Side-chain replacements in a minibinder against a DUF2267 protein

The surface covered by the binder lay across several helices and two loop regions of a DUF2267 domain-containing protein from Hyphomicrobiales. One part was formed by the target's methionine-rich amino terminus and the tyrosine-bearing helix after it. The other combined aliphatic side chains from later helices with a loop carrying a tryptophan and several charged residues.

Target sequence: MPMPQEYQRASIIYDQILTDLCDELHLATRNQTYTLLQSVLLAFRRRLTAPQVLQFASLLPPIARAIFVKDWDEREYLPDFGSEGDLIEEIKDVRRAHNFADGHAIKGVTHVLRHHMDEAKLDAALAEISDDAVAYWQNEQA

Starting binder, 78 residues: SEEEEAARALFEELTNDPELKAKDLVTMALLILSRAVKRAMELAAEEDEDESDDEKEQRGLNFLVFFIMAMDEFMASQ

Every structure described here was a prediction, and every outcome was computed from those structures rather than measured.

In the starting model, the binder's third helix ran from target Ala50, Pro51 and Leu54 to the target loop spanning Lys70 to Glu74. Its fourth helix faced target Met1, Met3, Tyr7 and Ala10. Each trial made one or two replacements in the running best, initially this starting design, and was compared with it.

Trial 1. Glycine in place of Leu33 was predicted to be deleterious. The leucine, in the binder's third helix, had only grazed target Leu54, and the glycine made a similarly faint contact with target Val69. Contacts shifted elsewhere, with some new packing but the loss of a hydrogen bond from binder Ser34 to the backbone of target Trp72. Leucine may have supported the helix in a way that its marginal target contact did not reveal.

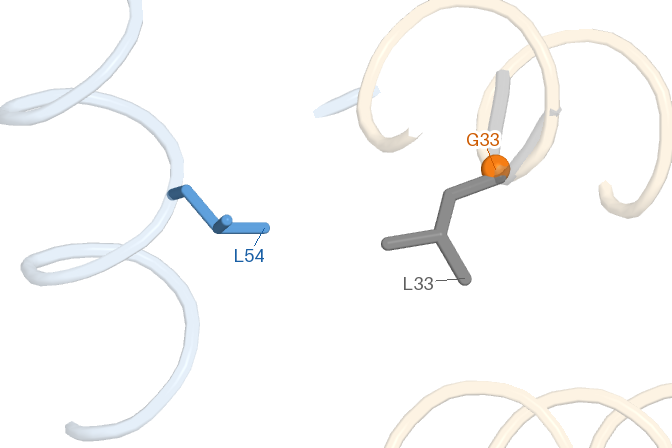
Glycine (orange) in place of binder Leu33 (gray), with target Leu54 in blue. These views use one predicted model apiece and draw its polar contacts as dashes; the text goes by what most predictions agree on, which may be fewer bonds.

Trial 2. With tyrosine in place of Asn62, predicted binding was weaker. This fourth-helix asparagine had lightly brushed target Met3, whereas the tyrosine variant could not be placed reliably on the target. A large ring may have been hard to fit beside the target's amino terminus, but there were no dependable new contacts to confirm that.

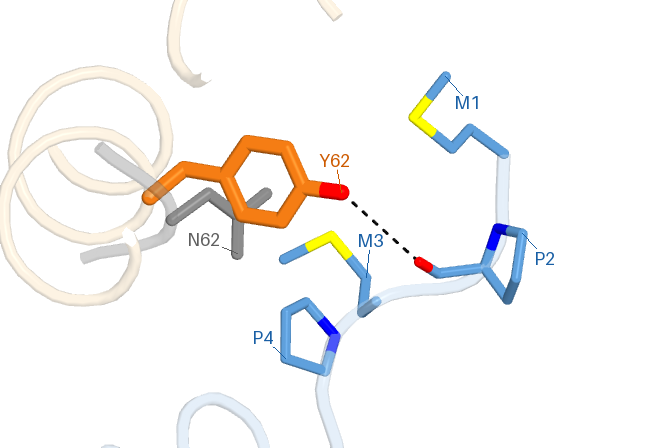
Tyrosine in place of binder Asn62, with target Met1, Pro2, Met3 and Pro4.

Trial 3. Methionine in place of Leu30 was predicted to be severely damaging. From the third helix, the leucine had nestled among target Ala50, Val53, Leu54 and Trp72, and without it the model gave no trustworthy arrangement of the complex. Methionine is also hydrophobic and similar in size, but it is unbranched and more flexible, which suggested that this site was sensitive to shape.

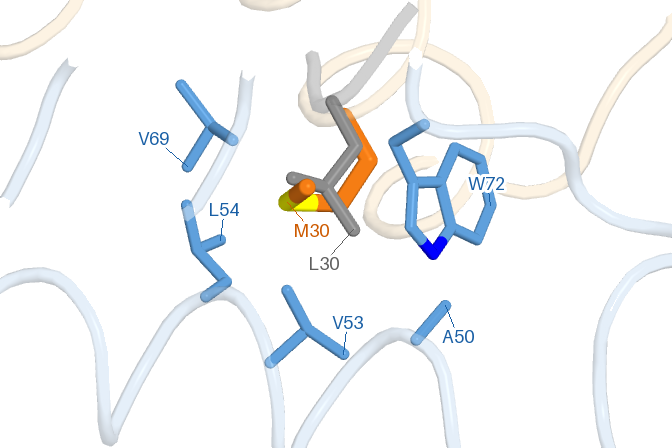
Methionine in place of binder Leu30, among target Ala50, Val53, Leu54, Val69 and Trp72.

Trial 4. Glutamate in place of Leu30 made the modelled interaction much weaker. The leucine's contacts with the same hydrophobic cluster gave way to an uncertain placement of the binder. Burying a carboxylate among nonpolar groups strips it of water without offering other partners, a cost that probably added to the loss of leucine's fit.

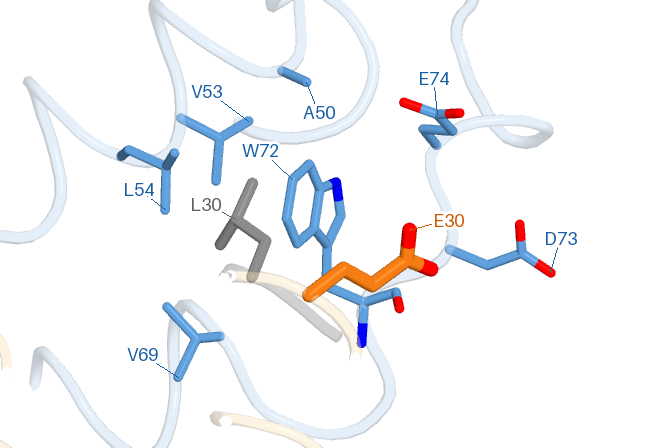
Glutamate in place of binder Leu30, with target residues including Ala50, Val53, Leu54, Trp72 and Glu74.

Trial 5. Proline in place of Val26 was predicted to be beneficial, and this design became the running best. Both residues rested against target Ala50 and Pro51, so the contacts did not explain the gain. The position lay near the start of the binder's third helix, where proline's lack of an amide hydrogen costs little. Its rigid ring may have steadied that turn while preserving a nonpolar contact.

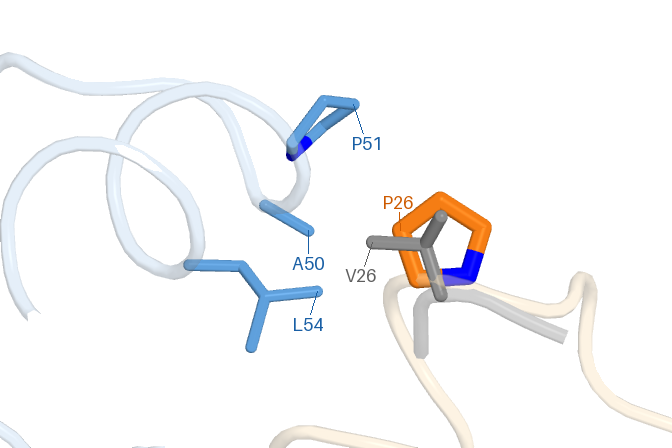
Proline in place of binder Val26, beside target Ala50, Pro51 and Leu54.

Trial 6. Proline in place of Leu31, together with glutamine in place of Met41, was predicted to be highly deleterious. In the third helix, Leu31 had leaned on target Trp72 and Met41 on target Lys70, but the variant's position on the target was unresolved. Proline deeper in a helix interrupts backbone hydrogen bonding and was a plausible cause, although its effect could not be separated from the glutamine's.

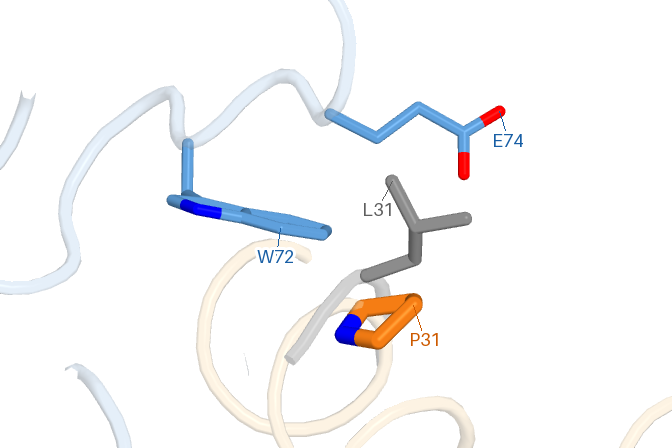
Proline in place of binder Leu31, with target Trp72 and Glu74.

Trial 7. Alanine in place of Leu64 weakened predicted binding. Either side chain made only glancing contact with target Ala66, yet the surrounding fourth helix sat differently. Binder Leu61 lost target Ala10, and binder Asn62 and Val65 lost target Met3. Val65 instead met target Ala10 and Ile63, while binder Ile68 reached target Arg65. The leucine's bulk may have helped hold the helix in a more favorable position.

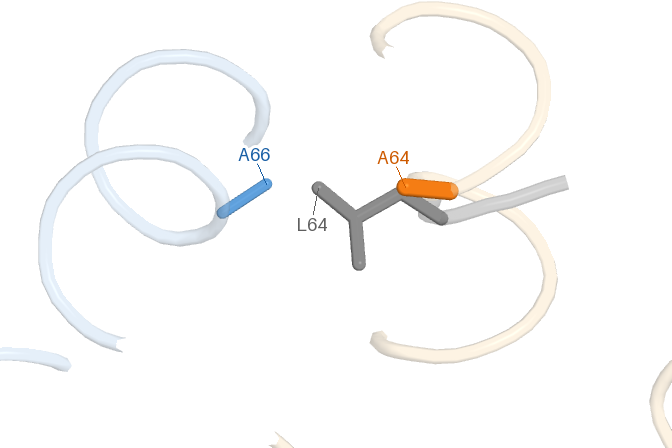
Alanine in place of binder Leu64 near target Ala66, with the old binder laid onto the new pose.

Trial 8. Leucine in place of Glu57 was predicted to be damaging. The glutamate, in the binder's fourth helix, had formed a hydrogen bond with target Ser11, which the leucine merely skimmed. Losing that polar partnership probably contributed, and new contacts from binder Leu30 and Ser34 to target Val69 did not make up the difference.

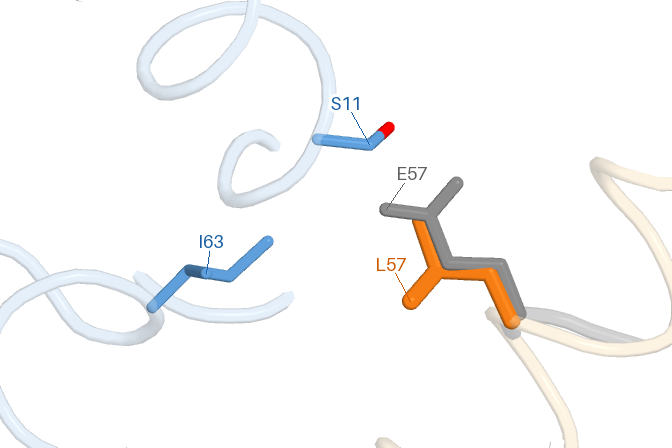
Leucine in place of binder Glu57, with target Ser11 and Ile63.

Trial 9. Arginine in place of Lys23 was predicted to be neutral. From a binder loop, either residue formed a salt bridge with target Glu74, although binder Thr27 lost its contact with that glutamate in the variant. The two positively charged groups appeared to serve about equally well, and the running best kept its lysine.

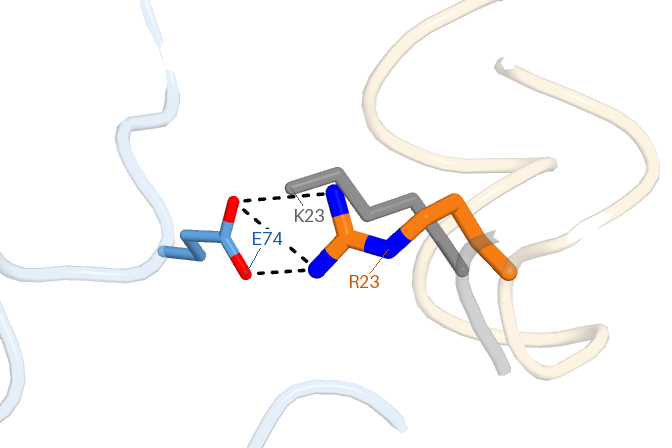
Arginine in place of binder Lys23, beside target Glu74.

Trial 10. With arginine in place of Gln58 and tyrosine in place of Leu61, the modelled interaction got weaker. Both lay in the fourth helix. The glutamine had just reached target Met3, while the arginine found no consistent partner, and the tyrosine kept the leucine's contact with target Ala10. Binder Leu30 and Ser34 again gained contacts with target Val69. These changes offered no clear explanation, and neither replacement could be blamed alone.

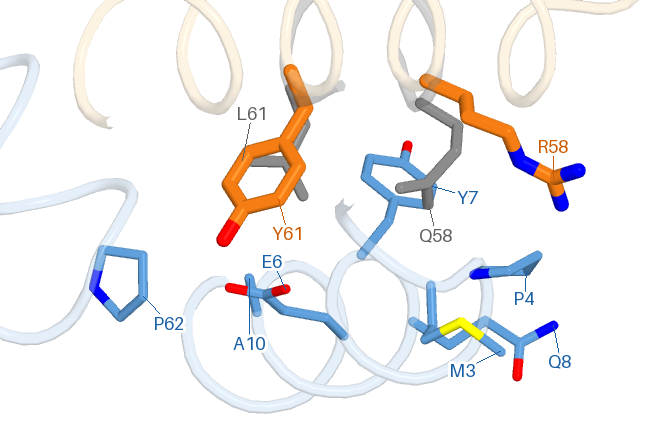
Arginine in place of binder Gln58 and tyrosine in place of Leu61, with target residues including Met3, Tyr7 and Ala10.

Trial 11. Alanine in place of Leu33 was predicted to be deleterious. As with glycine, a faint contact with target Leu54 was exchanged for one with target Val69, and this time binder Met69 lost contact with target Met1. Alanine favors helices, so glycine's flexibility could not account for both results. The missing bulk of the leucine was the likelier common cause.

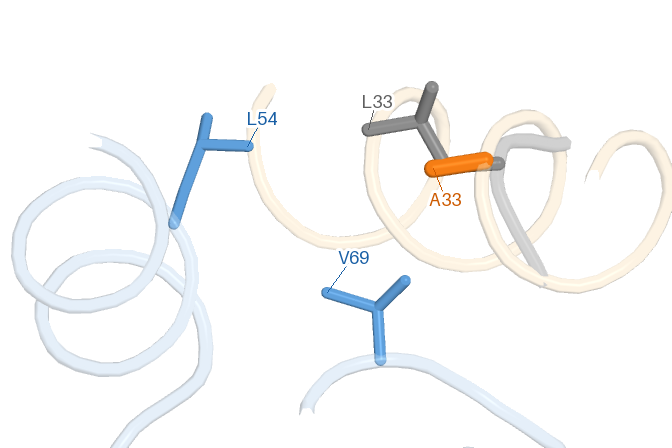
Alanine in place of binder Leu33, with target Leu54 and Val69.

Trial 12. Phenylalanine in place of Val65 was predicted to be tolerated, with no clear gain, and was not carried forward. The valine, in the fourth helix, had lain against target Met3 and Tyr7. The ring kept both partners and added target Pro4. There seemed to be room for a larger side chain, but the extra contact did not make a better design.

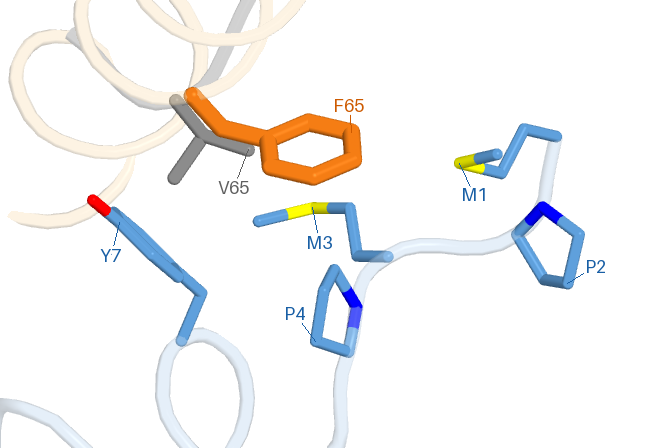
Phenylalanine in place of binder Val65, with target Met1, Pro2, Met3, Pro4 and Tyr7.

Trial 13. Isoleucine in place of Leu61, combined with alanine in place of Val65, was predicted to be advantageous, and both joined Pro26 in the running best. The isoleucine retained target Ala10 and also reached target Tyr7, while the alanine preserved the valine's contacts with target Met3 and Tyr7. Different branching at one position and a small, helix-favoring residue a turn away may have seated the fourth helix more closely. Neither was tried alone, so the credit belonged to the pair.

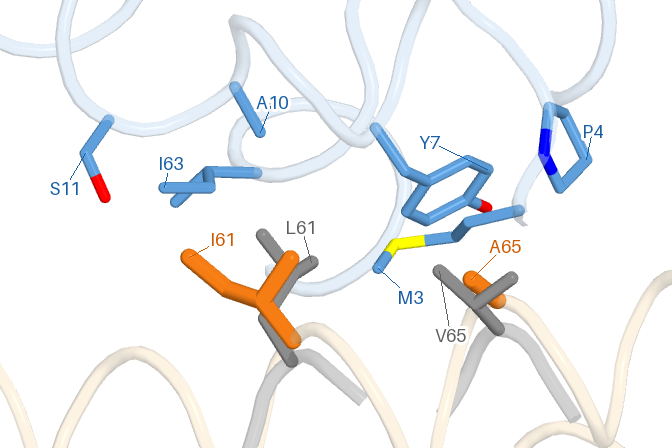
Isoleucine in place of binder Leu61 and alanine in place of Val65, with target Met3, Pro4, Tyr7, Ala10, Ser11 and Ile63.

Trial 14. Tryptophan in place of Leu30 left predicted binding far weaker. Where the leucine had fitted against target Ala50, Val53, Leu54 and Trp72, the variant yielded no convincing bound structure. The indole was probably too large. Together with the methionine and glutamate results, this pointed to a site closely matched to leucine's size, shape and nonpolar character.

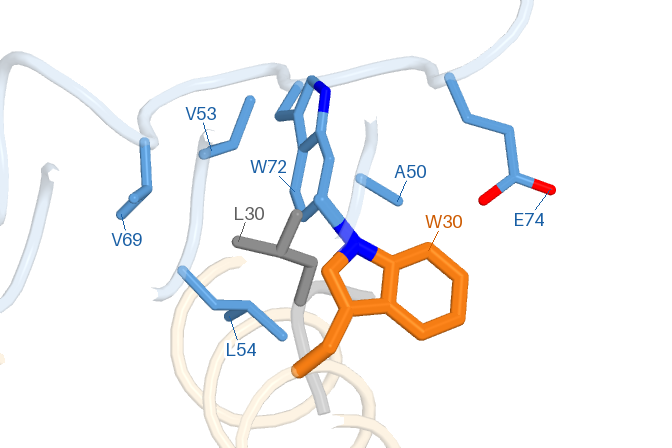
Tryptophan in place of binder Leu30, with target Ala50, Val53, Leu54, Val69, Trp72 and Glu74.

Trial 15. Threonine in place of Glu57 weakened the modelled interaction. In this running best, the glutamate made only slight contact with target Ser11 and Ile63, and the shorter threonine had no persistent partner. The earlier hydrogen bond was therefore unlikely to be the whole explanation. Glutamate's reach and charge, a combination that neither leucine nor threonine offered, may have mattered.

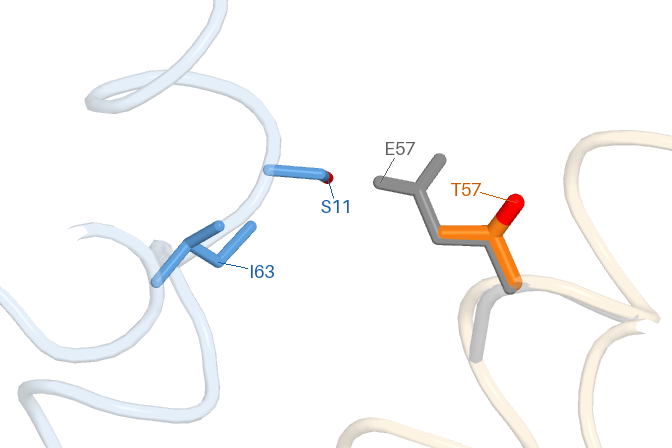
Threonine in place of binder Glu57, near target Ser11 and Ile63.

Trial 16. With glutamine in place of Ile68, predicted binding was stronger, and the replacement was kept. The fourth-helix isoleucine had by then only a marginal contact with target Tyr7, whereas the glutamine settled against it. A longer, flexible side chain may have reached the ring more easily while leaving its amide accessible to water.

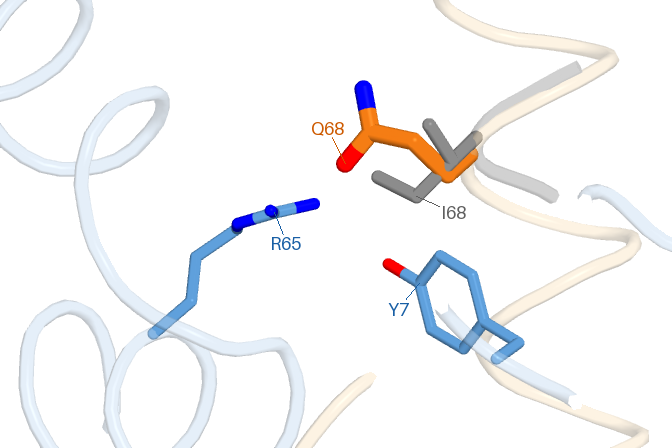
Glutamine in place of binder Ile68, with target Tyr7 and Arg65.

The design from trial 16 was the best overall. It carried proline in place of Val26, isoleucine in place of Leu61, alanine in place of Val65 and glutamine in place of Ile68. Its predicted binding was far stronger than that of the starting design, and its interface was modelled with confidence.

Final binder: SEEEEAARALFEELTNDPELKAKDLPTMALLILSRAVKRAMELAAEEDEDESDDEKEQRGINFLAFFQMAMDEFMASQ

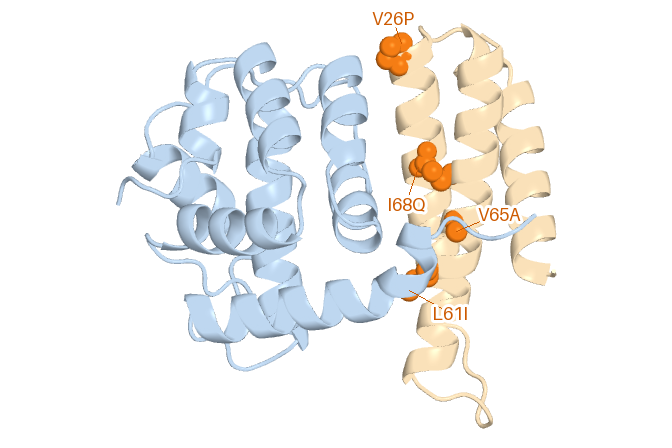
The whole final complex, with the target in pale blue, the binder in pale orange and the side chains that differ from the start as orange spheres.

Along the binder's third helix, the predictions favored leucine at position 30, set among target Ala50, Val53, Leu54 and Trp72, and proline at position 26 against target Ala50 and Pro51. Either lysine or arginine at loop position 23 paired with target Glu74. The final model also retained hydrogen bonds from binder Ser34 to the backbone of target Val69, Asp71 and Trp72, with binder Thr27 and Leu31 against target Trp72 and binder Val37 and Met41 against target Lys70, although none of these was varied alone.

Along the fourth helix, the predictions favored Ile61 paired with a small Ala65, together covering target Met3, Tyr7, Ala10, Ser11 and Ile63, and Gln68 against target Tyr7. Binder Asn62 and Met69 covered the target's amino terminus. The models also favored keeping binder Glu57, Leu33 and Leu64 despite their light contacts. They argued against shrinking those two leucines, placing tyrosine at position 62, or combining Arg58 with Tyr61. They argued most strongly against combining Pro31 with Gln41 and against exchanging Leu30 for a more flexible, charged or bulkier side chain.